The target is glutathione S-transferase kappa from Strongyloidea.

Target sequence: MTSFRPMHGLHSRWVFLILRNQDNFTSNLPIQSLLRYENVWPIKVNLKPFSLRGVMQESGNRPPGFVPAKSMYMLKDLERNNAYWNMKLKPPKSFMKWIKTKSSDNAMKLLLVVQKEQPEKLESVSREFWKRIWTRGEPIFEREDFEQVLLASGVSNTAHYIDKIADAAVEHELQKNTSDAIDSGAFGAPWIVVHKNGEEHAFFGSDRLHLIGHLLGQRFHGGLSYFSKL

Starting minibinder sequence: DDDDDERDKEKEFFRQLRDLVEKFIGEDDDDVDDDEFVEQVEEIAEDTGVSDYYSKDMVGIVANMMFAEYYAAKDAKNR

The two are predicted to dock like this:
């Protein structure tokens, strides 16, 4: 018996949206697209902040920049995506310093606190982090950064959320989400896990939405996802 | 023709960029000079002619991504 009982009965409870704060400026597009498809497809999108560094280390994934042909393609691809999506990408001013000395883990922990206490703000806070680093070249690592992100997202009482970054429960949840991503086969971001009929189906990257639609037996409406981003 | 010329310029740009990235990867964390890195990336883009085809911002983002990739590889090797 196919699942007529739940109109959302594809049971796609586990859609892992992975924030790539430093390495994948296009990762925000699948987040926005899937959230809009909650109104079109019988799905529920669960955003799960995790440690990208943890996933890369455990999977043994190598960055793509070691292959010259891939780097040349990436420059063209970046120019096309930036123009098509009107992304307004800017290089961060202190990028080497940030790569050597900073981690996005505390930003991910802040998202976990927001997810628990004001889940309706999770998408906007996540998007503000992305815009901050990739369109304005601004940092996302310290308390002052978190204050600005929360305020720009309409979240007041910022100290309440930021102070909870240090909670052991938040660290544990980050580690658990990271382990769950690794166990599902993750080697990078964005990583999307679709639960259908008791099975897990994983997808990597920003350009798999039509395949997810096919898996779910749902019509992919490209226009919904492409015209309302950023 | 123009497509071949652009490819040749991109190849030389990435060859020089790789050398620059490896130089900066080899420096101590305390000696990081982002301004110098940015200036030299822009100089390489001008000298190779890649700046005729791509904006300064996109060139800078690609350079940053290459640095992050090479640094991650160095960090993994040192573990």
């Amino acid at each position: 018996m196919t699942s007529f009982r739940p109109m959302h009965g594809l049971h796609s409870r586990w859609v892992f949206l992975i924030l790539r704060n430093q390495d994948n400026f296009t990762s925000n597009l699948p987040i926005q697209s899937l959230l809009r498809y909650e109104n079109v497809w019988p799905i529920k999108v669960n955003l799960k902040p995790f440690s990208l560094r943890g996933v890369m280390q455990e999977s043994g994934n190598r960055p793509p920049g070691f292959v010259p042909a891939k780097s040349m393609y990436m420059l063209k691809d970046l120019e096309r995506n930036n123009a098509y999506w009107n992304m307004k990408l800017k290089p961060p001013k202190s990028f080497m310093k940030w790569i050597k000395t900073k981690s996005s883990d505390n930003a991910m922990k802040l998202l976990l606190v927001v997810q628990k206490e004001q889940p309706e703000k999770l998408e906007s806070v996540s998007r503000e982090f992305w815009k901050r680093i990739w369109t304005r070249g601004e940092p996302i690592f310290e308390r002052e950064d978190f204050e600005q992100v929360l305020l720009a997202s309409g979240v007041s009482n910022t100290a309440h959320y930021i102070d909870k970054i240090a909670d052991a429960a938040v660290e544990h949840e980050l580690q658990k989400n990271t382990s769950d991503a690794i166990d599902s086969g993750a080697f990078g971001a964005p990583w999307i896990v679709v639960h259908k009929n008791g099975e897990e189906h994983a997808f990597f990257g920003s350009d798999r939405l039509h395949l997810i639609g096919h898996l779910l037996g749902q019509r992919f409406h490209g226009g919904l996802s492409y015209f309302s981003k950023l | 023709d123009d497509d071949d010329d652009e490819r040749d310029k991109e190849k030389e740009f990435f060859r020089q960029l790789r050398d620059l990235v490896e130089k900066f990867i080899g420096e101590d964390d305390d000696d990081v000079d982002d301004d110098e890195f940015v200036e030299q990336v822009e100089e390489i883009a001008e000298d190779t002619g890649v700046s005729d085809y791509y904006s300064k911002d996109m060139v800078g983002i690609v350079a940053n991504m290459m640095f992050a990739e090479y640094y991650a590889a160095k960090d993994a090797k040192n573990r």

Every structure and binding outcome here is a computed prediction, and nothing has been measured.

## Position 72

Q: What happens with A to Y at position 72, in the binder's third helix?

A: The variant is about level with the starting design by the score. A72 only grazes the target's P63, while tyrosine reaches the target's R53 and I99. The added contact brings no clear predicted benefit, so the starting sequence remains the working design.

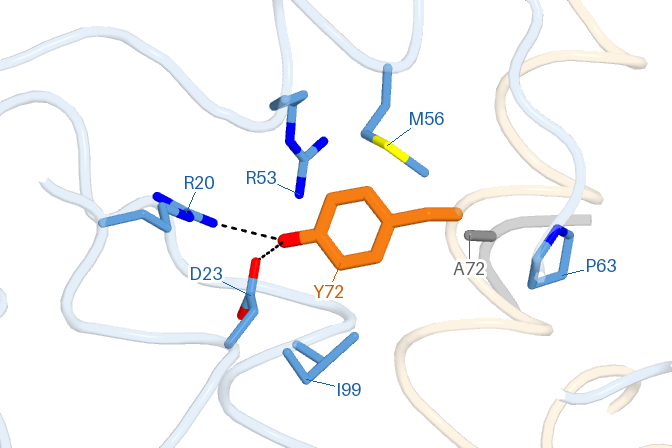
A to Y at position 72 near target R53, P63 and I99, with the old side chain gray, the new one orange and target residues blue. Only one of the repeated predictions is pictured each time, with dashes for its possible hydrogen bonds; a bond that most other predictions lack is treated as absent in the text.

## Position 14

Q: How does F to Y at position 14, in the first helix, fare?

A: It is superior by the score and becomes the working design. F14 lies against target S71, M72 and L75. Y14 sits instead against target V67, P68 and S71, and hydrogen bonds to the backbone of G65. The binder's F13 takes over from K11 against target M72, and its V59 meets target L75. The hydroxyl probably helps by giving the ring a polar anchor while neighbors cover the surface it leaves.

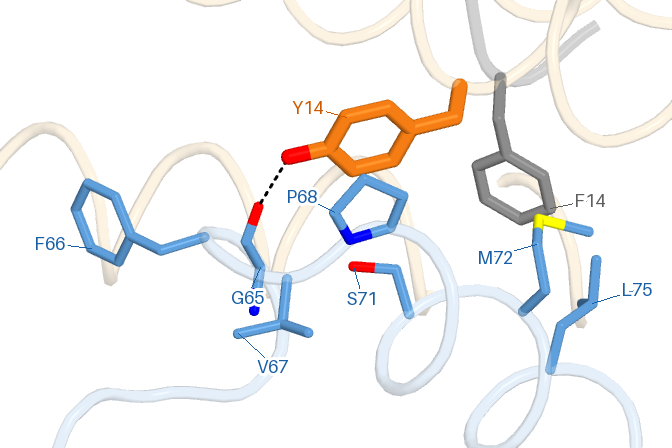
F to Y at position 14, with target G65, V67, P68, S71, M72 and L75.

## Positions 55, 64 and 69

Q: What about S to K at position 55, N to L at position 64 and E to V at position 69?

A: By the score, this variant is far inferior. The binder's loop residue S55 hydrogen bonds to target E79, whereas lysine finds no lasting partner despite its complementary charge. In the third helix, L64 only brushes the target's F95, which N64 rests against. V69 meets target P63, F95 and I99 but lacks E69's hydrogen bond to the G65 backbone.

The binder also shifts, and its Y14 loses its own bond to target G65. Lost polar anchors may explain the drop, though no single substitution can be blamed.

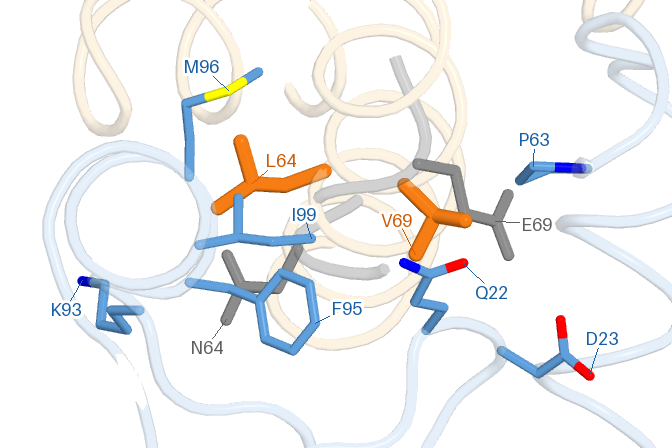
E to V at position 69 and N to L at position 64, with target P63, F95, M96 and I99.

## Positions 62, 64 and 65

Q: What comes of V to H at position 62, N to Q at position 64 and M to I at position 65, all in the third helix?

A: The result is superior by the score, and all three substitutions enter the working design. V62 touches target M74 and L75; histidine keeps L75 and hydrogen bonds to S71. Q64, longer than asparagine, keeps target F95, adds P91 and bonds to the P92 backbone. I65 settles against target F25, where M65 makes only glancing contacts.

Adding hydrogen bonds while retaining nonpolar contact plausibly suits this mixed surface, but the credit belongs to the group.

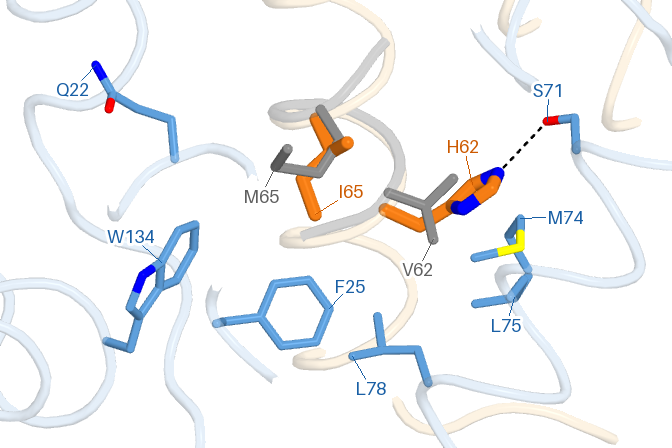
V to H at position 62 and M to I at position 65, with target F25, S71, M74 and L75.

## Position 33

Q: How does the binder respond to D to W at loop position 33?

A: The variant is far inferior by the score. D33 hardly touches target M96, and with tryptophan the complex has no reliable predicted arrangement. The contacts do not explain so large an effect. One possibility is that aspartate helps set up the second helix, which begins with the binder's D34.

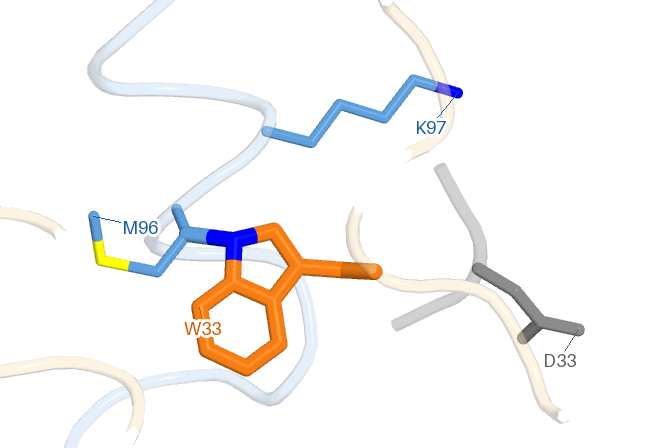
D to W at position 33, with target M96 and K97.

## Position 37

Q: What does F to T at position 37, in the second helix, do?

A: It leaves the design far inferior by the score. F37 presses against target M96, as do the binder's F24, V32 and F67. With threonine, the binder cannot be placed with confidence. A small polar side chain probably leaves a gap in this hydrophobic cluster, and may also unsettle the binder's fold.

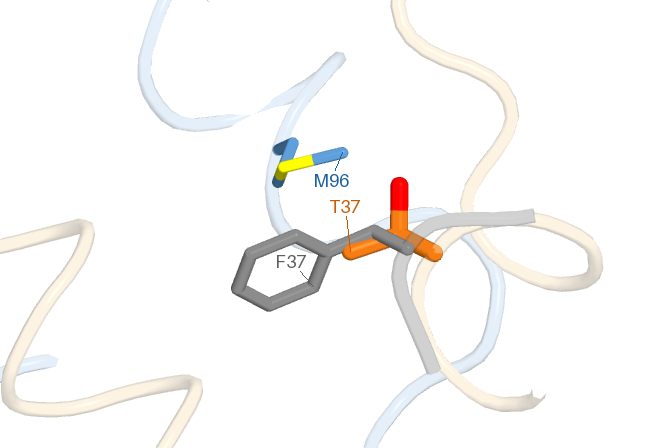
F to T at position 37 beside target M96, with the variant overlaid on the earlier design's pose.

## Positions 10, 14 and 54

Q: What follows from E to P at position 10, Y to D at position 14 and Y to D at position 54?

A: Together they are far inferior by the score. In the working design, E10 forms a salt bridge with target K76, Y14 bonds to the target's G65 backbone, and Y54 lies along target L75 and K76. The variant has no dependable binding pose. Proline can disrupt the first helix, and aspartate cannot replace an aromatic surface, so any of the three could contribute.

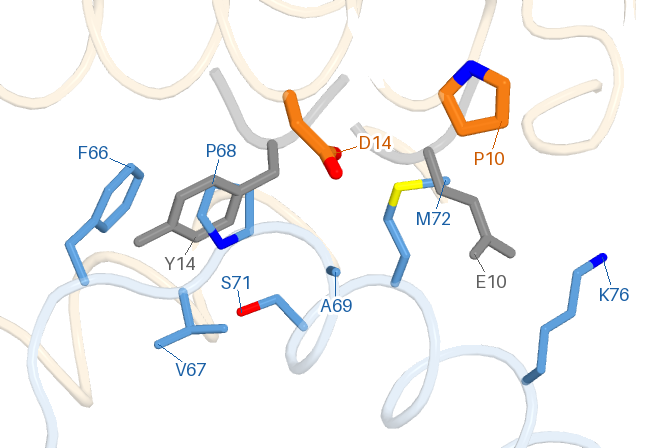
Y to D at position 14 and E to P at position 10, with target P68, S71, M72 and K76.

## Positions 24, 34 and 69

Q: How do F to Y at position 24, D to E at position 34 and E to Q at position 69 perform together?

A: The combination is far inferior by the score. Y24 keeps the contact with target M96. D34 hydrogen bonds to the backbone of target F95, M96 and K97, an arrangement typical of an aspartate capping the start of a helix; the longer E34 misses K97. Q69 keeps target P64 but loses P63 and the bond to G65. The chemistry changes little, which suggests that exact geometry matters, although the effects cannot be separated.

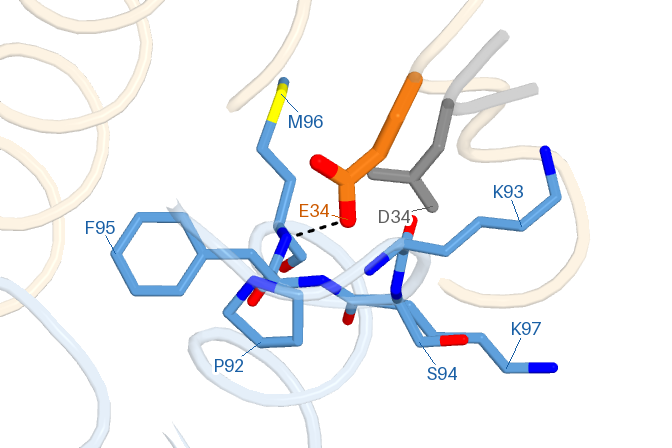
D to E at position 34, with target S94, F95, M96 and K97.

## Position 10

Q: Does E to D at position 10 make a difference?

A: The two designs are comparable by the score, and E10 stays. The shorter acid still touches target M72 and pairs with K76, although the binder's E6 loses its bridge to that lysine. Either acid seems adequate here.

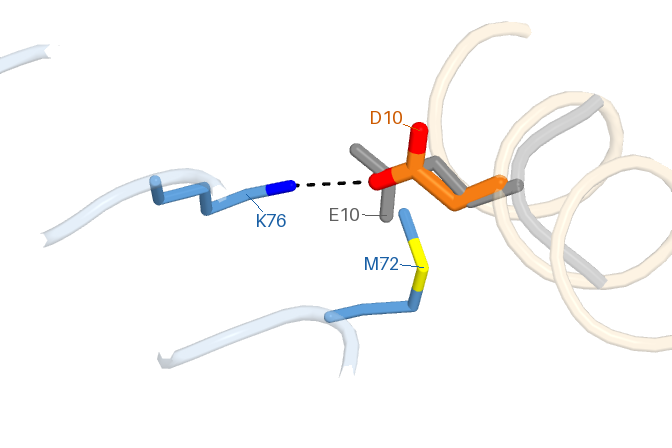
E to D at position 10, with target M72 and K76.

## Position 58

Q: What is the effect of M to Q at position 58, in the third helix?

A: Glutamine is inferior by the score, so methionine stays. M58 contacts target L78, E79, N82 and L89. Q58 gains a hydrogen bond to E79 but gives up both leucines, and the binder's S55 stops bonding to E79. The amide apparently sacrifices hydrophobic contact for a partner that was already engaged.

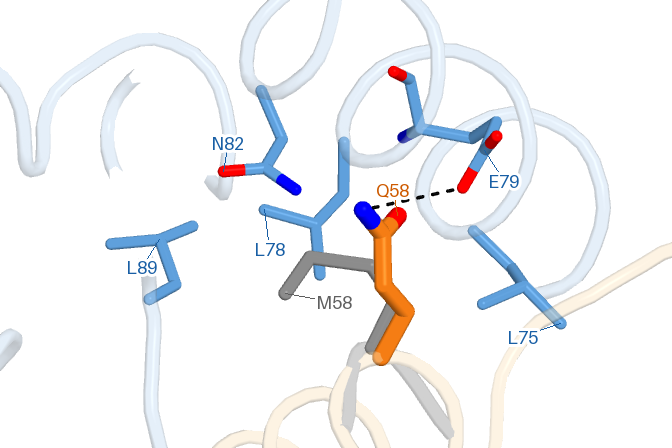
M to Q at position 58, with target L78, E79, N82 and L89.

## Threonine at position 29

Q: What happens with D to T at loop position 29?

A: The variant is roughly equal by the score and is not kept. D29 forms a salt bridge with target K100, whereas threonine only skims K100 and T101. That charge pair appears to contribute little, as is common where water competes for the charges.

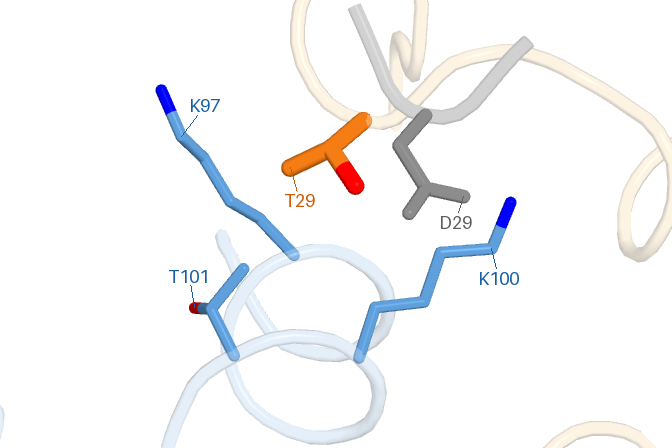
D to T at position 29, with target K97, K100 and T101.

## Positions 59, 64 and 73

Q: How about V to A at position 59, Q to Y at position 64 and A to V at position 73?

A: This set of third-helix substitutions is inferior by the score. Position 59 has only a faint contact with target L75 either way. Y64 keeps the bond to the target's P92 backbone and adds contact with M96, while V73 trades target F66 for P63.

Elsewhere, the binder's Y14 switches its hydrogen bond from target G65 to F66, and its E6 and Y54 lose their polar links to target K76. These rearrangements may outweigh the added contact, but which substitution drives them is unclear.

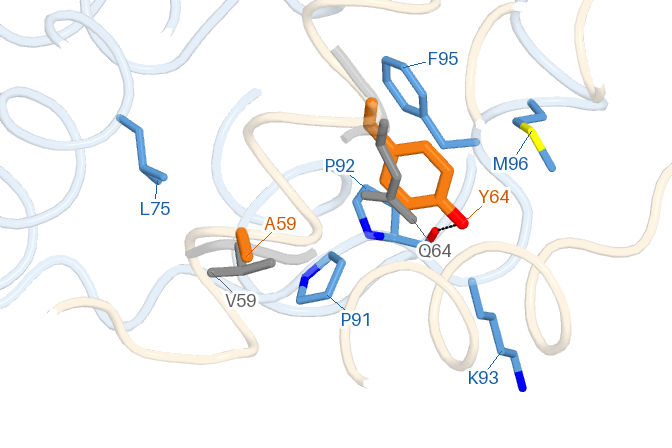
Q to Y at position 64 and V to A at position 59, with target L75, P91, P92, F95 and M96.

## Glutamate at position 29

Q: And D to E at position 29?

A: By the score it is essentially a tie, so D29 remains. Glutamate keeps the charge but rests against target T101 instead of pairing with K100. As with threonine, losing the bridge has little predicted cost.

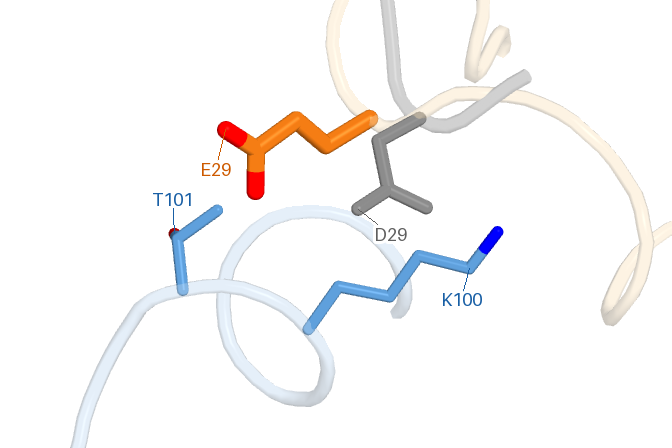
D to E at position 29, with target K100 and T101.

## Position 6

Q: What does the charge reversal E to K at position 6, in the first helix, do?

A: The variant is on a par with the working design by the score and is not adopted. E6 pairs with target K76, while K6 makes no persistent target contact. The binder's Y54 also loses its hydrogen bond to K76. Both links seem dispensable, perhaps because the binder's E10 still pairs with that lysine.

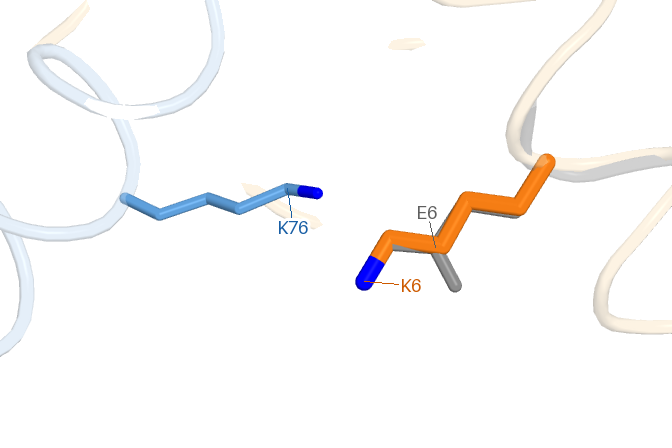
E to K at position 6, with target K76.

## Positions 6, 33 and 54

Q: How does a variant with E to W at position 6, D to N at position 33 and Y to E at position 54 compare?

A: It is far inferior by the score. Neither W6 nor N33 holds a contact with the target. E54 still touches target L75 and forms a salt bridge with K76, but it sits close to the like-charged E79. The binder's E10 loses target K76, and its Y14 loses the bond to G65.

Repulsion and the missing ring at 54 are plausible causes. However, position 33 is also sensitive, at least to tryptophan, so the blame remains uncertain.

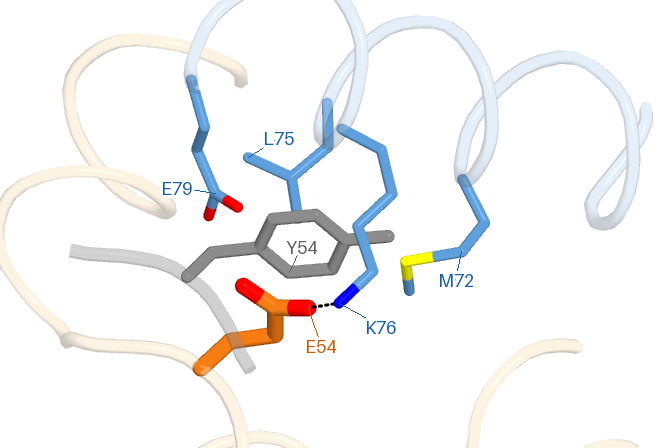
Y to E at position 54, with target L75, K76 and E79.

## Position 70

Q: What about Y to F at position 70, in the third helix?

A: The design is about unchanged by the score, and Y70 is retained. Phenylalanine loses the hydrogen bond to the target's G65 backbone but still lies against G65 and F66. Unlike at position 14, the hydroxyl seems to add little.

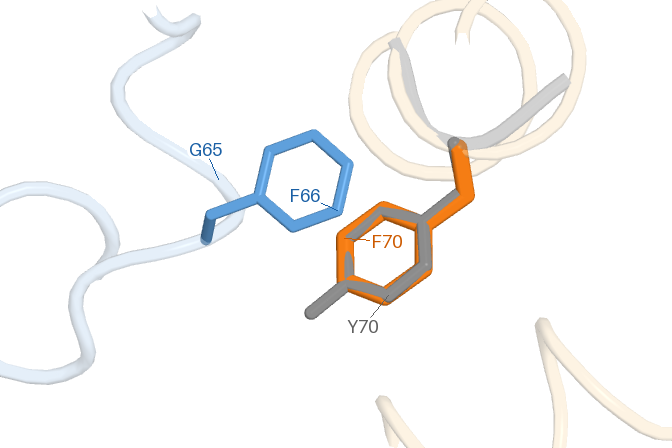
Y to F at position 70, with target G65 and F66.

## Positions 58, 64 and 69

Q: What results from M to L at position 58, Q to E at position 64 and E to M at position 69?

A: The variant is far inferior by the score, and no trustworthy pose emerges. Branched leucine may fit poorly where M58 meets target L78 and L89. Glutamate lacks the donor that Q64 offers the target's P92 backbone, and methionine cannot reproduce E69's bond to target G65. These explanations are inferences, and none is tested alone.

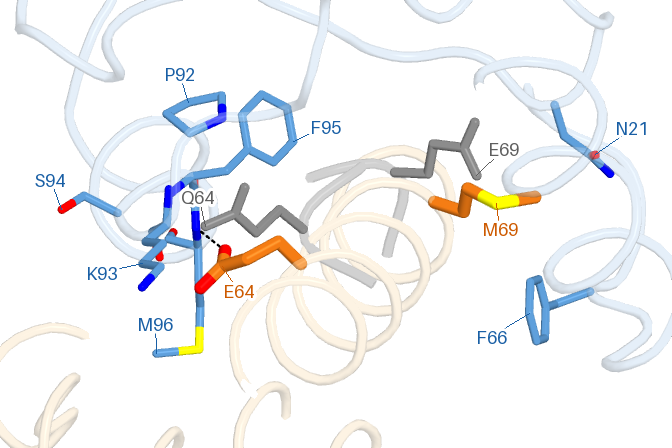
E to M at position 69 and Q to E at position 64, with target F66, P92, F95 and M96.

## What the target wants

The best design carries F to Y at position 14, V to H at position 62, N to Q at position 64 and M to I at position 65. It is far superior to the start by the score, and its interface is predicted with confidence.

Final sequence: DDDDDERDKEKEFYRQLRDLVEKFIGEDDDDVDDDEFVEQVEEIAEDTGVSDYYSKDMVGIHAQIMFAEYYAAKDAKNR

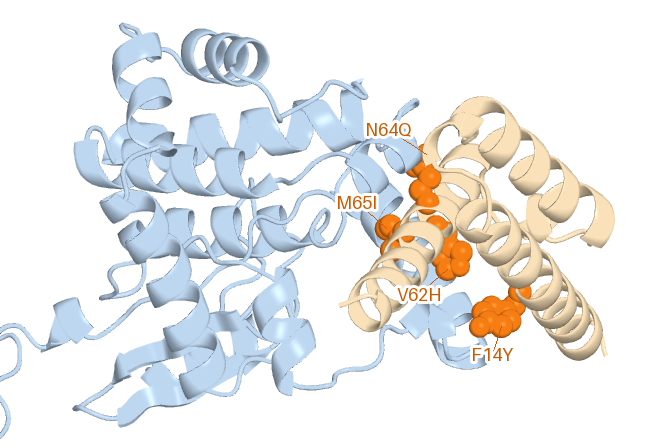
The whole final complex, with the target pale blue, the binder pale orange and the side chains that differ from the start as orange spheres.

The predictions favor hydrophobic contact supported by well-placed hydrogen bonds. On the binder, that means a large nonpolar residue such as F37 against target M96, with F24 and F67 alongside, and M58 and I61 against target L78 and L89. Tyrosine at 14 is preferred for reaching the target's G65 backbone. H62, Q64 and I65 are favored as a set, facing target S71, P92 and F25 respectively.

The binder's D34, Y54, S55 and E69 look worth preserving, although they are changed only in combinations. Its salt bridges from positions 6 and 29 and its hydroxyl at 70 appear optional, either acid serves at 10, and tyrosine at 72 adds no clear benefit.

The predictions argue against tryptophan at 33, a small polar residue at 37 and glutamine at 58. More tentatively, they disfavor proline in the first helix, an acid at 54 beside target E79, and changes that pull the binder's polar groups away from the target's backbone.